# Editing a nanobody against Q9FT69

The target is the protein with UniProt accession Q9FT69.

Target sequence: LSTWVAHKDCLVLAATGSGKSLCFQIPALLTGKVVVVISPLISLMHDQCLKLSRHKVSACFLGSGQLDNCIEEKAMQGMYQIIYVCPETVVRLIKPLQKLAKTHGIALFAIDEAHCVSKWGHDFRPHYRKLSVLRENFCASNLEFLEYDVPIMALTATATVNVQEDILESLHLSKET

Starting nanobody, numbered sequentially along the chain: QLQLVETGGGLVKPGGSLRLSCVVSGFTFSHYAMAWVRQAPGKELEWVSGISPSGGRIYYKDSVKGRFTISTDNAKNTLYLQMSSLKPEDTAVYYCARYSKDWTRTMFDVWGQGTQVTVSS

All structures and binding changes here are computed predictions rather than measurements.

## Mutant 1

Do the binder edits Ala33→His and Val110→Tyr make predicted binding better or worse than in the starting design, the first reference?

Worse, so both are dropped. Ala33, in CDR1, rests against target Leu67, and the bulkier histidine also reaches target Asp68. Binder position 110, in CDR3, makes no lasting contact with either side chain. The histidine ring may fit poorly against this target loop, though it is not tested alone.

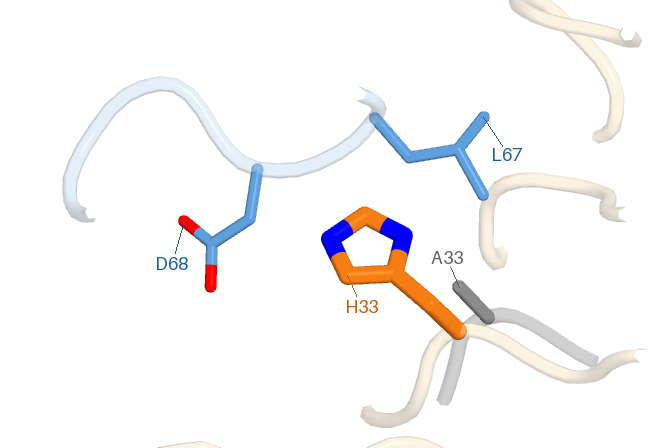
Ala33→His beside target Leu67 and Asp68, with the old side chain gray, the new one orange and target residues blue. Throughout, dashed lines are the polar contacts of just the one model drawn; the text counts only contacts that most of the models share.

## Mutant 2

After Phe29→Tyr and Val110→Tyr, does predicted binding go down?

Yes, slightly, and the reference stands. Neither CDR1 position 29 nor CDR3 position 110 steadily touches the target, before or after, so the contacts do not explain the dip.

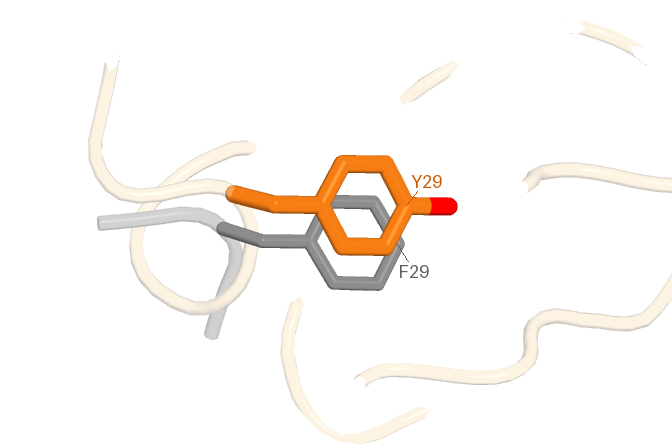
Phe29→Tyr, with no target residue near enough to draw.

## Mutant 3

Do Lys61→Pro and Val110→Tyr leave the target more firmly bound in the model than the reference does?

Yes, slightly more firmly, and this mutant becomes the reference. Framework Lys61 lies against target Ser43, which proline only grazes. Binder Tyr110 still has no steady partner, but binder Phe108 gains contact with target His46. Proline restricts the backbone and might subtly change how the binder sits, although the two edits cannot be separated here.

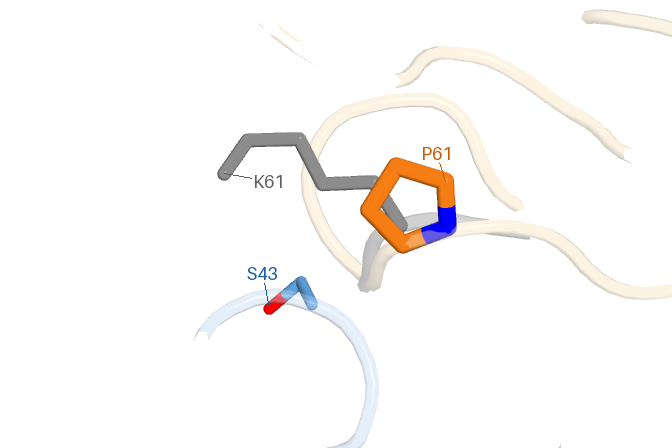
Lys61→Pro beside target Ser43.

## Mutant 4

Is predicted binding preserved with Pro61→Lys and Phe108→Tyr?

No, it is reduced, and neither edit is kept. Lysine restores the contact with target Ser43. In CDR3, Phe108 lies against target His46 and Leu50, whereas tyrosine retains only Leu50. Its added hydroxyl may suit this partly nonpolar surface poorly, but losing the proline could also contribute.

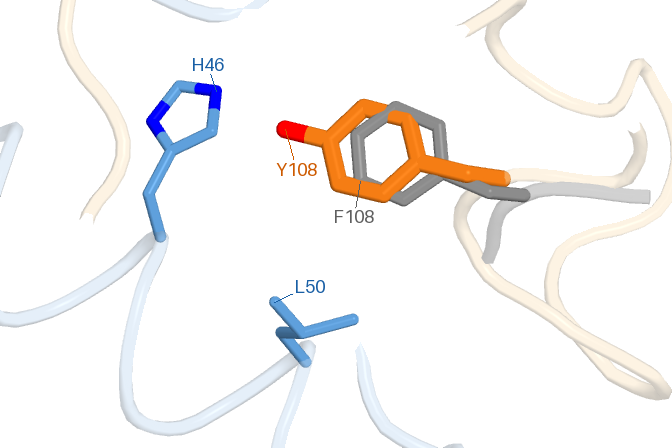
Phe108→Tyr beside target His46 and Leu50.

## Mutant 5

Should the Gly50→Ser mutant be expected to bind worse than the reference?

No, it is predicted to bind better and becomes the reference. Gly50, in CDR2, just brushes target Leu67, while serine lightly touches target His46 as well. Elsewhere, binder Trp47 loses its hydrogen bond to His46, and binder Tyr99 no longer rests on Leu67. The gain belongs to this lone edit, yet the contacts hardly explain it. Serine may fill a small gap or steady a backbone that glycine leaves flexible.

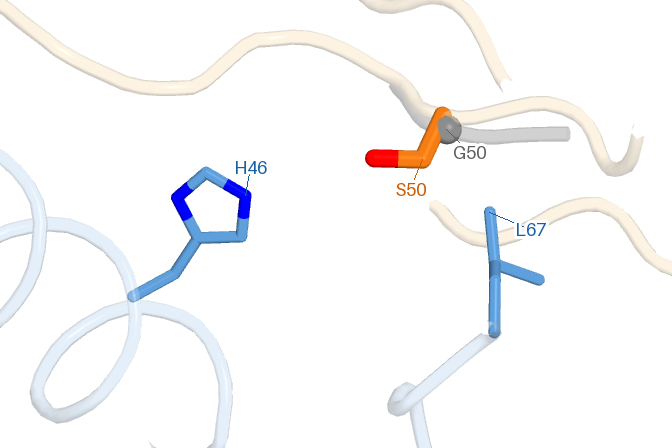
Gly50→Ser beside target His46 and Leu67.

## Mutant 6

Do His31→Ser, Ala33→Gln and Pro61→Lys make modelled binding better or worse?

Worse, so the reference stays. Position 31, in CDR1, has no stable contact either way. Gln33 keeps the contact with target Leu67, hydrogen-bonds to its backbone and reaches target Asp68. Lys61 settles against target Ser43, while binder Phe108 loses target His46. Like histidine earlier, glutamine extends to Asp68 in a losing mutant, which suggests limited room at binder position 33. A new hydrogen bond does not guarantee a gain.

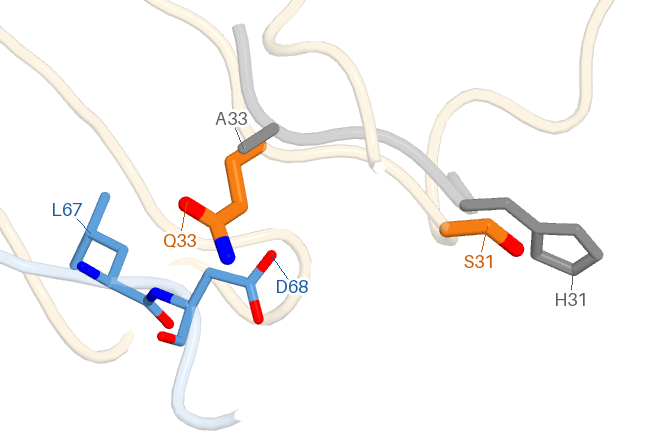
Ala33→Gln and His31→Ser, with target Leu67 and Asp68.

## Mutant 7

Does predicted binding fall after Ala33→Asn and Pro61→Lys?

No, it stays about level, and the reference is unchanged. Asparagine, one carbon shorter than glutamine, meets target Leu67 as alanine does, without pressing on target Asp68. Lysine here only skims target Ser43, as proline does. The similar contacts fit the similar result.

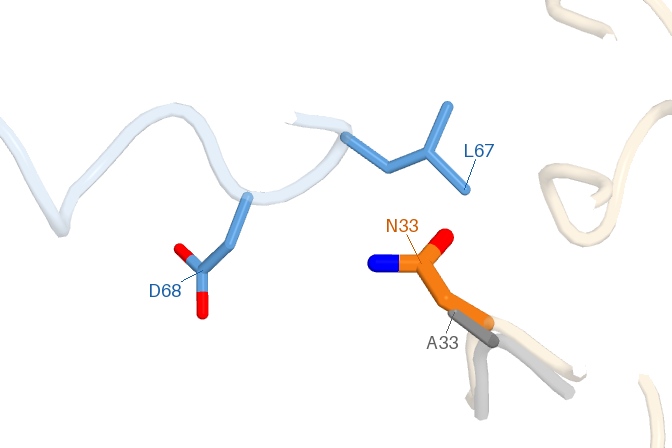
Ala33→Asn beside target Leu67 and Asp68.

## Mutant 8

With Ser52→Asn and Pro61→Arg, is the target predicted to be held more firmly?

No, about as firmly, so neither edit is adopted. In CDR2, Asn52 turns a glancing touch on target Leu67 into a fuller contact. Arg61 lies against target Ser43 and forms a salt bridge with target Asp47, and binder Trp47 regains its hydrogen bond to target His46. However, binder Glu46 now sits near Asp47, and repulsion between these negative charges may offset the additions.

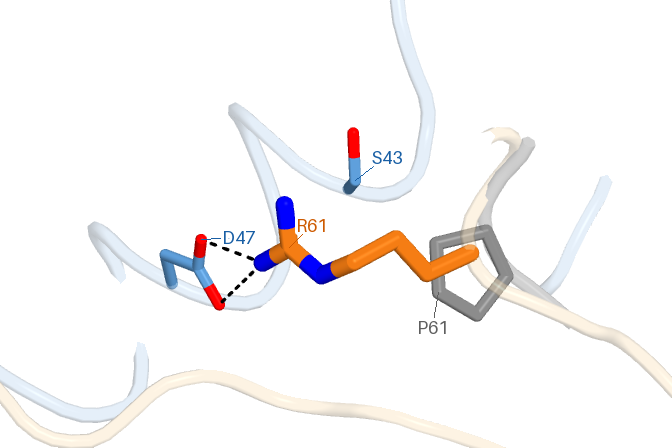
Pro61→Arg beside target Ser43 and Asp47.

## Mutant 9

Is computed binding preserved with Pro61→Arg alone?

Yes, it is essentially unchanged, and the reference keeps its proline. Arginine again replaces a light touch on target Ser43 with closer contact and a salt bridge to target Asp47. Meanwhile, binder Tyr99 and Phe108 both lose their packing against target His46, which may cancel the benefit of pairing the charges.

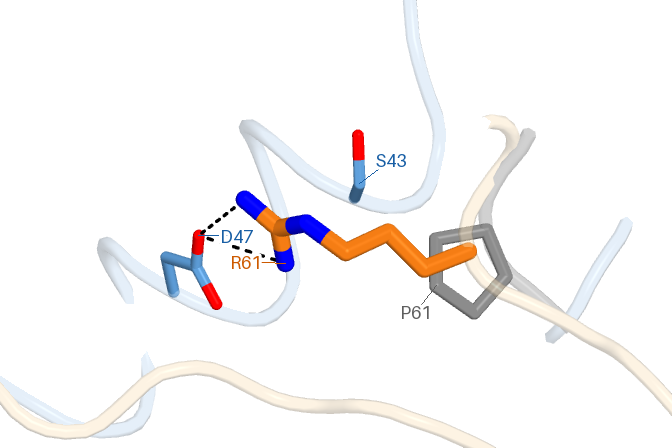
Pro61→Arg with target Ser43 and Asp47.

## Mutant 10

Should a mutant with Ala33→Asn, Pro61→Arg and Arg105→Lys be expected to bind worse than the reference?

No, it is predicted to bind slightly better, and all three edits enter the reference. Asn33 keeps the contact with target Leu67, and CDR3 position 105 has no steady partner before or after. Arg61 meets target Ser43 and pairs with target Asp47, this time with no loss of packing at target His46. That may explain the gain, but no single edit can take the credit.

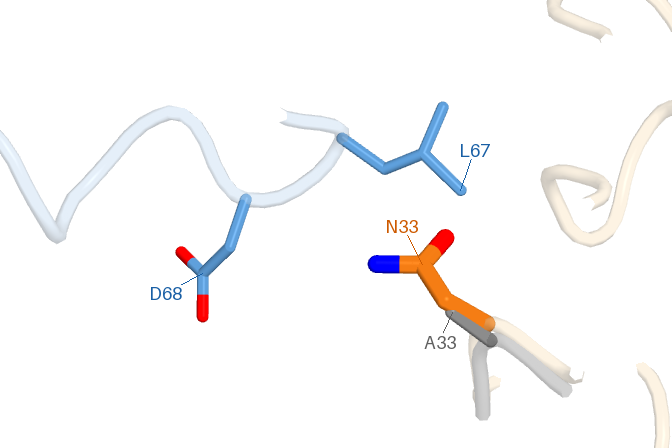
Ala33→Asn with target Leu67 and Asp68.

## Mutant 11

Is predicted binding better or worse with His31→Lys and Lys65→Gln?

Neither; it looks about equal, and the reference stands. The edits add a positive charge in CDR1 and remove one from the framework. Neither site makes lasting contact with the target, which probably explains the tolerance.

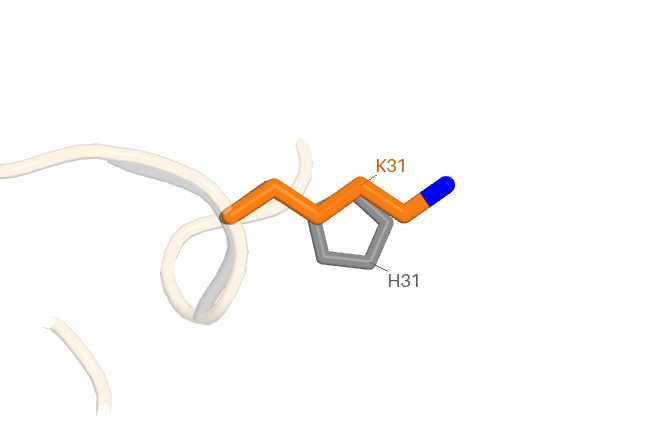
His31→Lys, with no target residue close enough to show.

## Mutant 12

After His31→Ser, Arg61→Lys and Lys101→Arg, does modelled binding go down?

Yes, slightly, so the edits are discarded. Binder position 31 stays off the interface, and CDR3 position 101 only grazes target Asp68 and Lys74 with either side chain. Lys61 loses the salt bridge to target Asp47 and merely brushes target Ser43. Although lysine keeps the charge, arginine's longer reach and broad guanidinium group may suit this spot better.

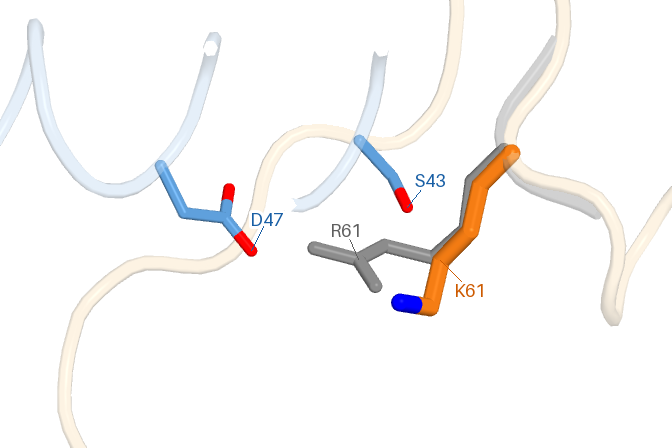
Arg61→Lys beside target Ser43 and Asp47.

## Mutant 13

Do His31→Tyr, Ser54→Lys and Lys65→Gln give a firmer predicted hold on the target?

No, it is about as firm, and the reference remains. None of these binder positions, including 54 in CDR2, engages the target steadily before or after. Binder Arg57 gains a hydrogen bond to target Asn69, with no evident net benefit.

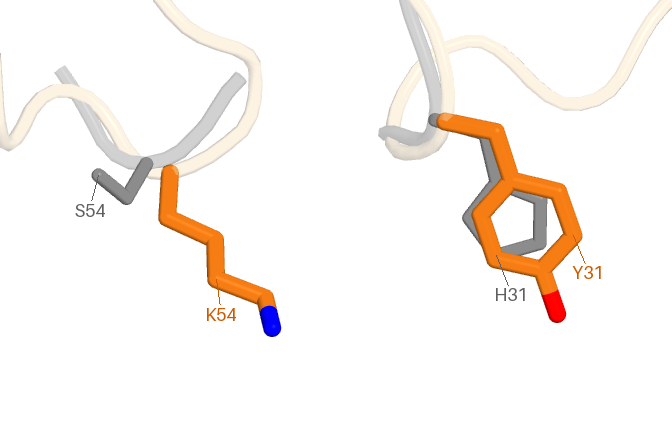
His31→Tyr and Ser54→Lys, with no target residue near enough to draw.

## Mutant 14

Is predicted binding preserved with His31→Ser, Arg61→Lys and Lys105→Arg?

No, it is slightly reduced, and the reference is retained. Binder positions 31 and 105 still lack stable contacts. Lys61 again gives up the bridge to target Asp47 and most of the contact with target Ser43. That is a plausible cause, although this mutant also shares His31→Ser with mutant 12.

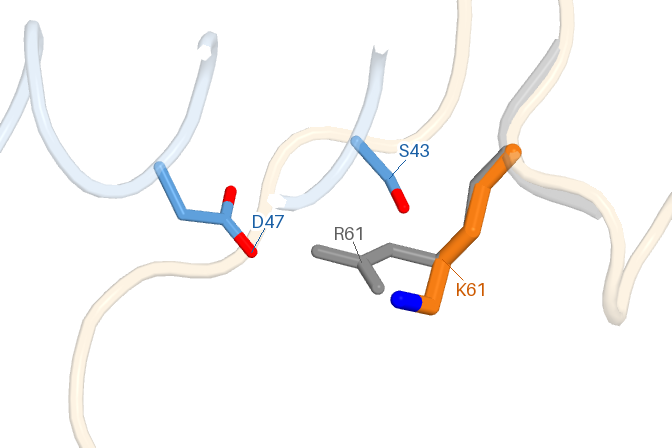
Arg61→Lys with target Ser43 and Asp47.

## Mutant 15

Should His31→Arg, Arg61→Lys and Lys65→Gln be expected to weaken binding?

No, predicted binding is about the same, and the reference stays. Binder positions 31 and 65 remain without steady contacts, while Lys61 only skims target Ser43 and Asp47. The salt bridge disappears at no clear cost, so its contribution is probably modest, or the other edits compensate in a way the contacts do not show.

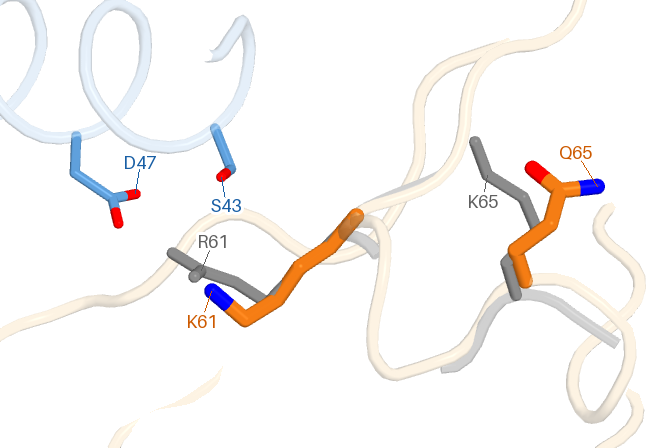
Arg61→Lys and Lys65→Gln, with target Ser43 and Asp47.

## What this target wants from a binder

The best design is mutant 10, which carries Ala33→Asn, Gly50→Ser, Lys61→Arg, Arg105→Lys and Val110→Tyr relative to the start. It is predicted to bind far better than the starting nanobody, with moderate confidence in the modelled interface.

Final sequence: QLQLVETGGGLVKPGGSLRLSCVVSGFTFSHYNMAWVRQAPGKELEWVSSISPSGGRIYYRDSVKGRFTISTDNAKNTLYLQMSSLKPEDTAVYYCARYSKDWTKTMFDYWGQGTQVTVSS

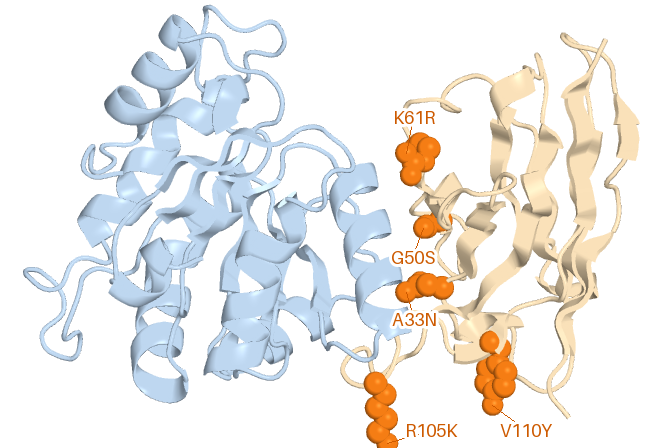
The whole final complex, with the target pale blue, the binder pale orange and side chains that differ from the start as orange spheres.

The predictions favor a binder that covers the target helix bearing His46 and Leu50 with aromatic and nonpolar side chains, here framework Leu45, Trp47 and Trp111 and CDR3 Tyr99, Met107 and Phe108. Binder Trp103 and Thr104 cover a patch that includes target Phe61, Ile71, Met79 and Tyr80, while binder Thr106 hydrogen-bonds to target Ser53. Binder Arg57 and Tyr59 hydrogen-bond to the backbone of the target loop from Ser64 to Leu67. Of these binder residues only Phe108 is edited, so the case for the others rests on contacts alone.

Among the edited positions, the clearest predicted preference is serine over glycine at 50. Position 33 appears to suit a compact residue, alanine or asparagine, against target Leu67. At 61, proline and arginine fare about equally, with arginine offering a salt bridge to target Asp47. Binder positions 31, 54 and 65 make no steady contact and show little to gain.

The predictions lean against histidine or glutamine at 33, tyrosine at 108 and, more weakly, lysine at 61, though each of these cautions comes from mutants with several edits.